User: The target is the Marthavirus ssDNA binding protein: MLTQAQAVEQAKAELGKDWDERRGTFDVAIELEDDQDFVVIAGAREWLVDQNLDYATYDDSFYWMDKRSGELREGSQMNEPDITKMSKTRRIDGKPTDFDESDDEE

The starting nanobody, numbered sequentially along its chain, is: QVQLQESGGGLVQPGGSLRLSCAASGFIIIMTMMNWVRQAPGEGREWVSSIIGLRENTYYADSVKGRFTIARDNVKNTLYLLMDSLKSDDTAVYYCARGPTGRLENLELFDSWGQGTQVTVSS

Predicted complex (target, then binder):
């Protein structure tokens, strides 16, 4: 099983091959997973991490990375199986992905 | 076929609280910029709040800062607006909207809108 750090390095090597540095600093964000895959988003670090709107890109796709092999497969926000799979992911840092984690606030 | 459906509006006294929900379908809410916009009677639309990116950067209009909280739920694919310390000036129809653009407050670029939910703050 790849670790998150190994997944980041492998995704950067694969997805960064044709990166145009005028778009910013190439980076990937891997913050979500399920039992089989990492969710990989690739783009400008200035957008992905810093949320600098001058670097914003508007893709409706991302990648599933197989945790065993590191193989990447493109996903789409418009594809119902990918929407369903994404709703079942968890954060790698352990923070919840739902909002209603406390019944007392309801 | 992107759909947004707001709920949770109602009548509340000044100083009260409400929680608005916006159920999304046809796209992945955590992969987009999601926004709350309001329209008071006889007025134009006013941007209220946005949430962007996997790290959940949040932004608020000055008029609501410190009183409103934007949040989202990946499991339910739902956007929320938690409104506290409500004032009569907050009376409006509240809309959620999806924005593929990175420009905050530019309502012309929002590509999908809900039908709205009425919030009324009065004694």

Reply: Every structure and effect on binding described here is computed rather than measured.

User: Do leucine in place of Ile52, threonine in place of Asn57 and leucine in place of Gly102 make the nanobody a stronger partner?

Reply: No, a weaker one is predicted, so the start remains the parent. Leu52 still rests against target Trp47, but Thr57 only grazes target Gln51, and position 102 loses its backbone hydrogen bond to target Tyr58. Either loss could matter.

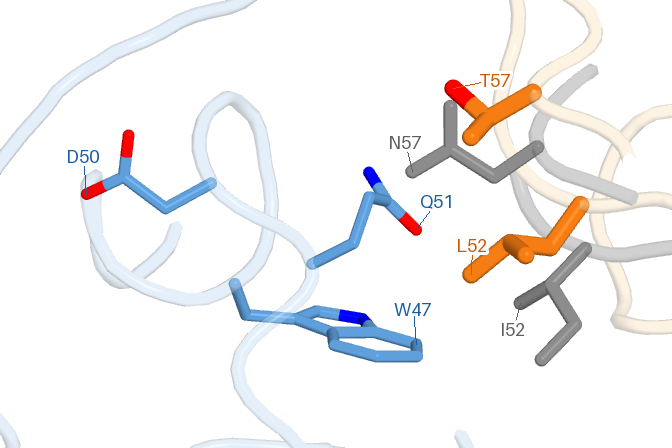
Leucine in place of Ile52 and threonine in place of Asn57 (old side chains gray, new orange), with target Trp47, Asp50 and Gln51 (blue). Each close-up shows one of several predicted models, with close polar atoms joined by dashes; only those that persist from model to model count as bonds in the text.

User: Would lysine in place of Pro100 improve on the parent?

Reply: Yes, a predicted improvement, and it becomes the parent. Both residues only brush target Tyr58, while binder Tyr59 gains packing against target Leu53. Removing proline's backbone constraint may let the binder settle differently.

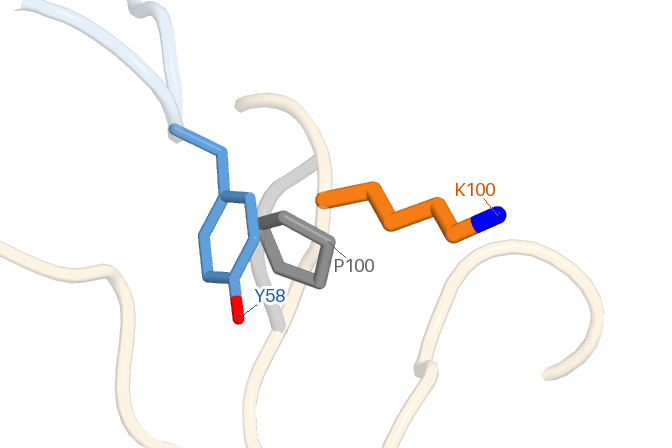
Lysine in place of Pro100, with target Tyr58.

User: Do serine in place of Thr32, isoleucine in place of Met33 and valine in place of Leu54 strengthen binding?

Reply: Yes, predicted binding strengthens, and all three carry forward. Ile33 packs against target Ala56 and Thr57, where methionine had no lasting contact. Val54 gives up target Ile41 but keeps Leu32 and a backbone hydrogen bond to Arg91. Ser32 stays peripheral, and binder Ile30 gains target Leu32. The added packing plausibly helps, though no mutation is isolated.

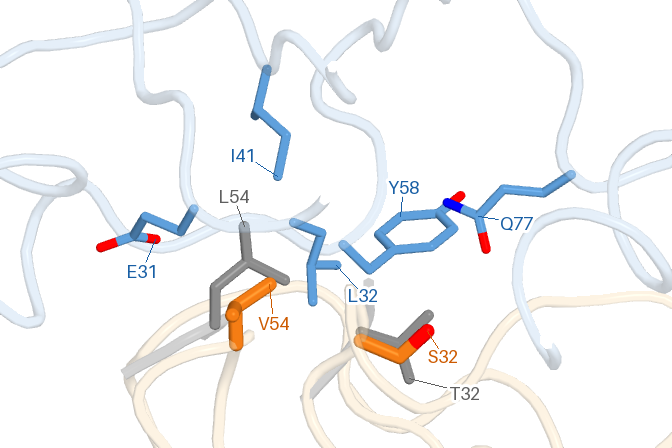
Valine in place of Leu54 and serine in place of Thr32, with target Glu31, Leu32, Ile41, Tyr58 and Gln77.

User: Is a variant with tyrosine in place of both Phe27 and Arg55, and arginine in place of Asn57, predicted to be an improvement?

Reply: No, it is predicted to fall far behind. In the parent, Arg55 forms a salt bridge with target Glu31, and Asn57 hydrogen-bonds to target Gln51. The variant cannot be placed reliably on the target, so its contacts are unknown.

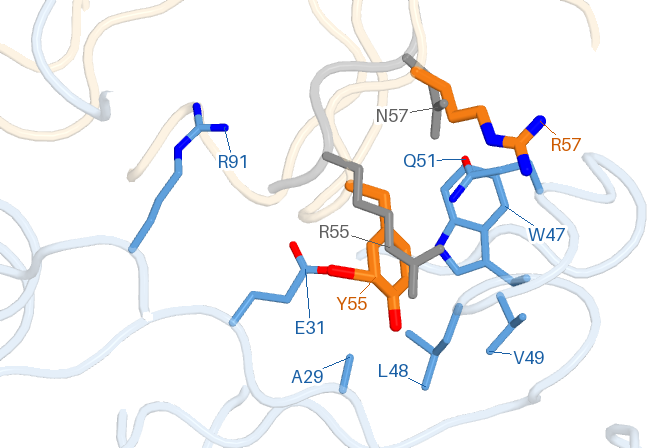
Tyrosine in place of Arg55 and arginine in place of Asn57, with target Glu31, Leu48 and Gln51.

User: Do leucine in place of Met31, isoleucine in place of Asn57 and histidine in place of Gly99 give the target a stronger partner?

Reply: No, a weaker one in the model. Leu31 keeps target Ile41 and Phe62 and adds Gln77, but nonpolar Ile57 can only lean on target Gln51, where asparagine made a hydrogen bond. His99 loses a faint contact with target Tyr58. Binder Ile33 and Tyr59 also lose target Thr57 and Leu53, respectively, and new packing elsewhere apparently fails to compensate.

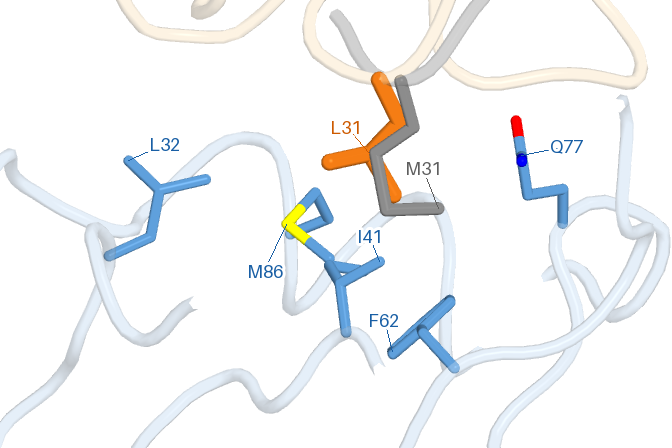
Leucine in place of Met31, with target Ile41, Phe62 and Gln77.

User: Would alanine in place of Gly26, tyrosine in place of Ile52 and glutamine in place of Arg98 improve our hit?

Reply: No, a large predicted setback. Tyr52 keeps target Trp47, adds Leu53 and hydrogen-bonds to the Gln51 backbone, while Ala26 remains marginal. Gln98 loses arginine's packing against target Tyr58, and binder Ile33 loses target Thr57. The bulky ring may shift the fit, but the contacts don't settle the cause.

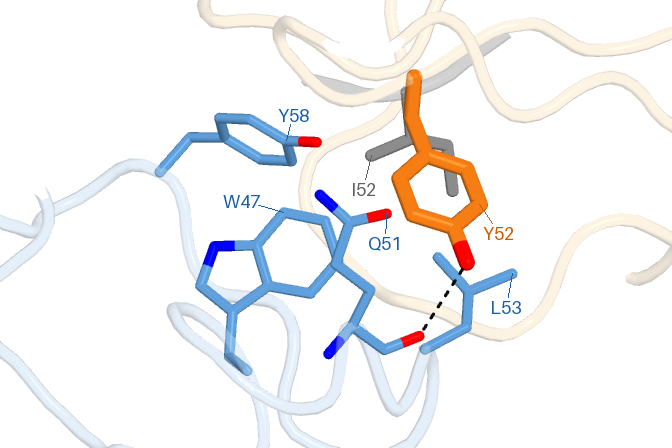
Tyrosine in place of Ile52, with target Trp47, Gln51, Leu53 and Tyr58.

User: Do leucine in place of Ile33, tyrosine in place of Val54 and glutamine in place of Arg98 strengthen binding?

Reply: No, predicted binding gets much weaker. Tyr54 spreads across target Glu31, Leu32 and Ile41 but loses the backbone hydrogen bond to Arg91. Leu33 moves from target Ala56 and Thr57 to Tyr58, which binder position 98 releases. Binder Asp73 also approaches target Asp98, where like charges may repel.

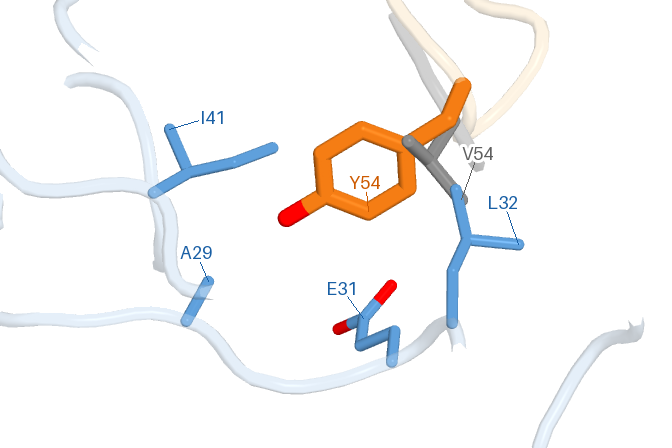
Tyrosine in place of Val54, with target Ala29, Glu31, Leu32 and Ile41.

User: Is asparagine in place of Ile33 predicted to improve on the parent?

Reply: No, the prediction is a long step backward. Isoleucine nestles against target Ala56 and Thr57, whereas asparagine merely skims target Thr57 and Tyr58. This lone mutation suggests that the site needs hydrophobic packing, which a polar amide supplies poorly.

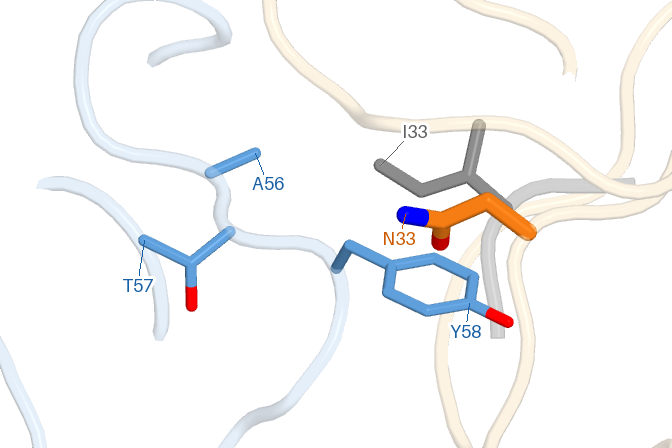
Asparagine in place of Ile33, with target Ala56, Thr57 and Tyr58.

User: Does isoleucine in place of Lys100 give the target a stronger partner?

Reply: No, an equivalent one is predicted, so lysine stays. In this parent, lysine packs against target Tyr58, and isoleucine does likewise. The charge therefore looks dispensable, consistent with the earlier gain coming from removing proline.

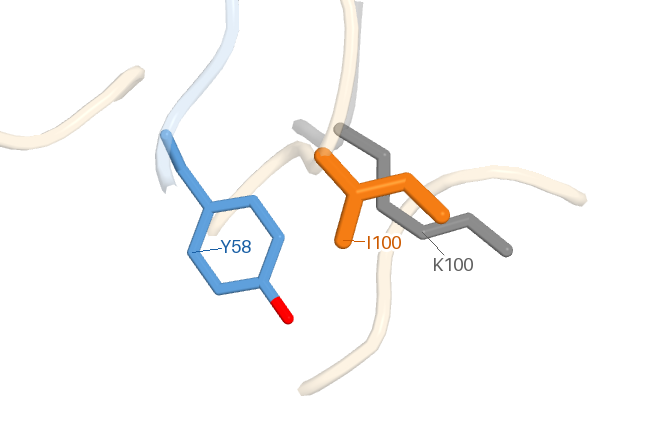
Isoleucine in place of Lys100, with target Tyr58.

User: Would lysine in place of Val54 improve our hit?

Reply: No, a large computed setback. Lys54 forms a salt bridge with target Glu31 and a hydrogen bond to the target's Leu48 backbone, but binder Arg55 loses its own bridge to that glutamate. Valine's packing against target Leu32 and backbone bond to Arg91 also vanish. Lysine seems to take over its neighbor's partner while abandoning useful contacts.

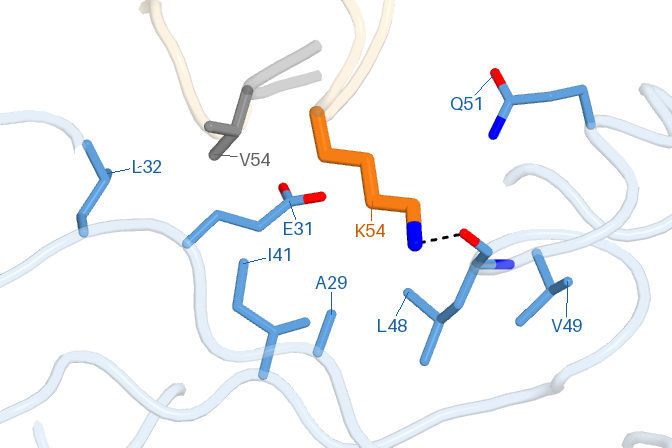
Lysine in place of Val54, with target Glu31, Leu32 and Leu48.

User: Does glycine in place of Arg55 strengthen binding?

Reply: No, modelled binding gets far weaker. Arginine lies against target Glu31, pairs with its charge and hydrogen-bonds to the target's Leu48 backbone. Glycine hardly reaches target Glu31 or Arg91, suggesting that the long, positive side chain is an anchor.

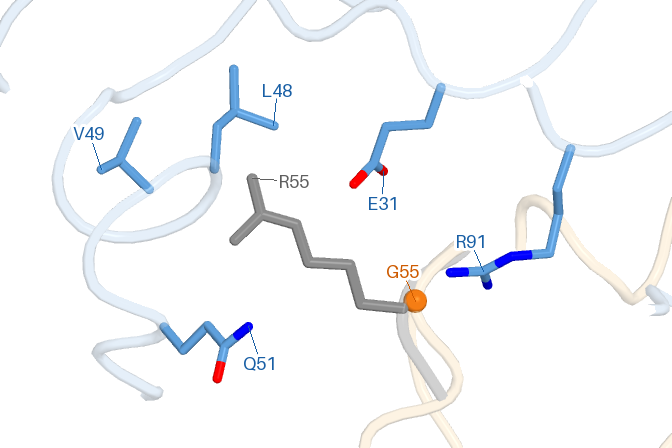
Glycine in place of Arg55, with target Glu31, Leu48 and Arg91.

User: Are histidine in place of Gly26, aspartate in place of Arg98 and glutamate in place of Gly102 predicted to be an improvement?

Reply: No, a large decline is predicted. Where the glycines made only glancing contact, His26 hydrogen-bonds to target Glu80 and Glu102 meets target Asp54. Binder Asp98 loses target Tyr58, and binder Ile33 loses target Thr57. Setting glutamate beside aspartate may be costly, though this step cannot separate the causes.

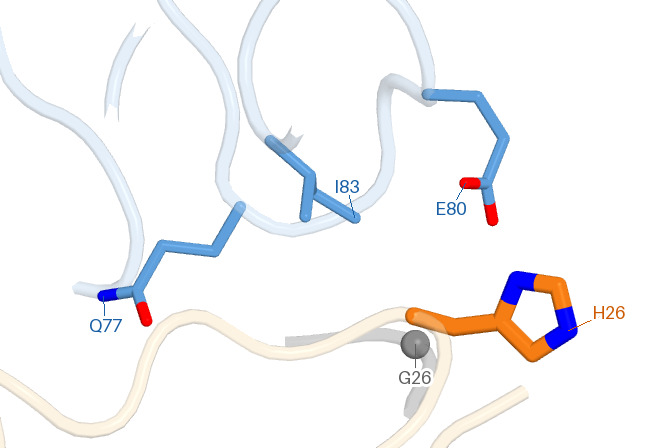
Histidine in place of Gly26, with target Gln77, Glu80 and Ile83.

User: Do leucine in place of Tyr59, aspartate in place of Gly102 and glycine in place of Asp111 make a stronger partner?

Reply: No, a much weaker one is expected. Leu59 scarcely reaches target Leu53, which tyrosine packed against. Asp102 loses glycine's faint contacts, and position 111 stays off the interface. Binder Ile30 loses target Leu32, while binder Ile33 trades target Thr57 for Trp47. Looser packing may contribute.

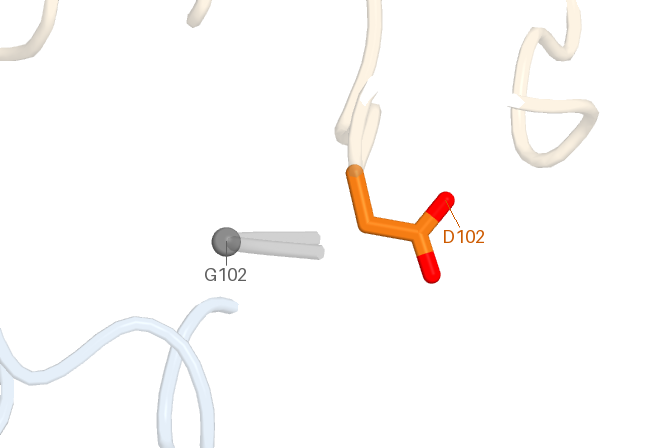
Aspartate in place of Gly102, with the old binder laid onto the new pose and no target residue near enough to draw.

User: Would leucine in place of Met31, isoleucine in place of Arg98 and tyrosine in place of Phe110 improve our hit?

Reply: Yes, a predicted improvement, and this becomes the parent. Leu31 keeps target Phe62 and trades Ile41 for Met86, while binder Val54 adds packing against target Glu31 and Arg91. Neither Ile98 nor Tyr110 holds a target contact, so arginine's packing against target Tyr58 appears dispensable. Leu31 also featured in a losing step, and the contacts don't single out a cause.

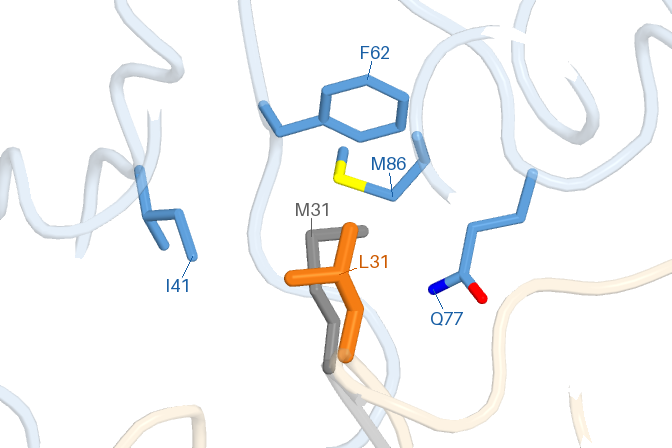
Leucine in place of Met31, with target Ile41, Phe62, Gln77 and Met86.

User: Do leucine in place of Ile33, serine in place of Gly99 and threonine in place of Asp111 strengthen binding?

Reply: No, predicted binding stays about the same, and the parent is kept. Leu33 retains target Thr57 and Tyr58 and adds Ala56. Position 99 still just brushes target Tyr58, and position 111 remains out of contact. Leucine thus looks acceptable at 33, hinting that its companions caused the earlier setback.

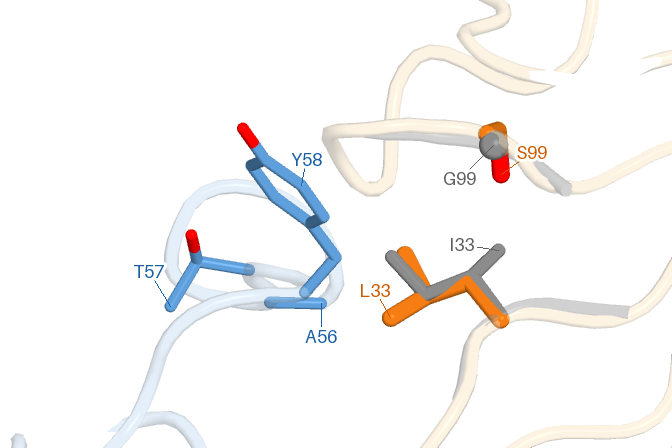
Leucine in place of Ile33 and serine in place of Gly99, with target Ala56, Thr57 and Tyr58.

User: Are isoleucine in place of Leu31, phenylalanine in place of Ile33 and tyrosine in place of Val54 predicted to improve on the parent?

Reply: No, they are predicted to do far worse. Ile31 trades target Met86 for Gln77, and Phe33 adds target Ala56. Tyr54 keeps the backbone bond to target Arg91, but its packing shifts from target Leu32 and Arg91 to Ala29 and Ile41. Binder Ser32 loses its hydrogen bond to target Gln77, and binder Arg55 its packing against target Glu31. The larger rings may displace their neighbors.

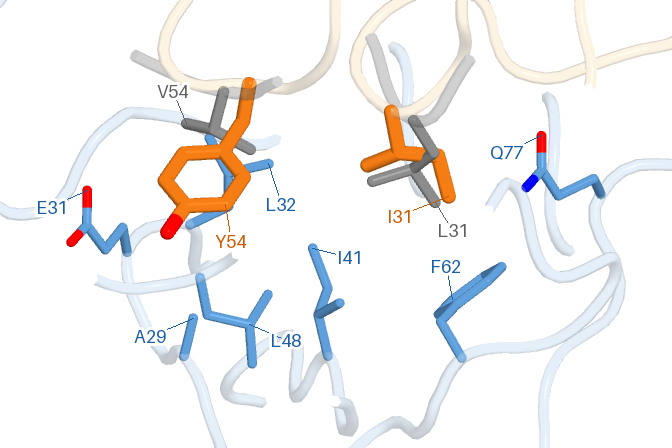
Tyrosine in place of Val54 and isoleucine in place of Leu31, with target Ala29, Glu31, Leu32, Ile41, Phe62 and Gln77.

User: Do methionine in place of Leu31, alanine in place of Ile52 and serine in place of Gly99 give the target a stronger partner?

Reply: No, a weaker one is predicted. Met31 keeps target Phe62 but exchanges Met86 for Ile41 and Gln77. Ala52 still meets target Trp47, presumably covering less of the ring, and Ser99 remains marginal. Despite new hydrogen bonds elsewhere, binder Ile30, Ile33 and Val54 all lose some packing, which may explain the decline.

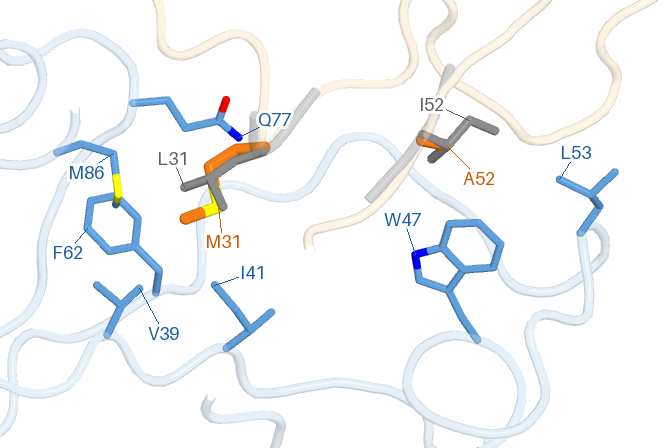
Methionine in place of Leu31 and alanine in place of Ile52, with target Ile41, Trp47, Phe62, Gln77 and Met86.

User: Which design is best overall?

Reply: The current parent, carrying Leu31, Ser32, Ile33, Val54, Ile98, Lys100 and Tyr110. It is predicted to bind far better than the start, with a confidently modelled interface. Its sequence is: QVQLQESGGGLVQPGGSLRLSCAASGFIIILSIMNWVRQAPGEGREWVSSIIGVRENTYYADSVKGRFTIARDNVKNTLYLLMDSLKSDDTAVYYCAIGKTGRLENLELYDSWGQGTQVTVSS

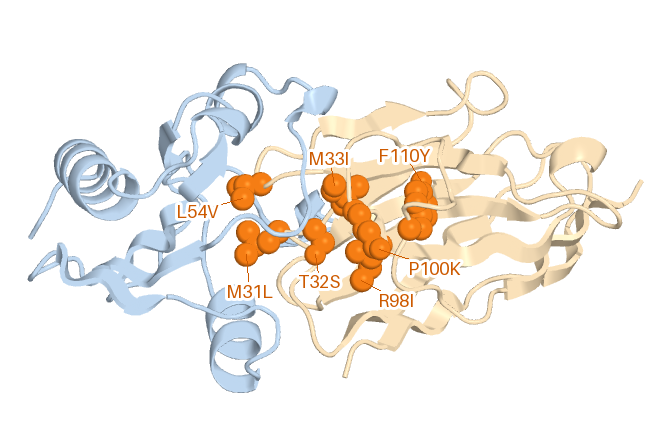
The final complex, with the target pale blue, the binder pale orange and side chains that differ from the start as orange spheres.

User: What does this target want from a binder?

Reply: The predictions favor arginine at binder position 55 to pair with target Glu31, compact valine at 54 against target Leu32 and Arg91, and isoleucine or leucine at 33 against target Thr57 and Tyr58. Single mutations show that each of these positions matters in the model. At 100, lysine or isoleucine is favored over proline.

With less direct support, they favor binder Leu31 against target Phe62 and Met86, and binder Ile52, Asn57 and Tyr59 against target Trp47, Gln51 and Leu53, respectively. Binder Ile28 and Ile30 add hydrophobic packing, and framework residues Ala71, Asp73, Asn74, Tyr80 and Leu82 hold the target's stretch around Phe99, though no step varies them.

The predictions disfavor asparagine at 33, lysine at 54 and glycine at 55. Combinations with tyrosine at 52 or 54, or any tested replacement for Gly102, also fare poorly. A new salt bridge or hydrogen bond is no assurance of a predicted gain when neighboring contacts give way.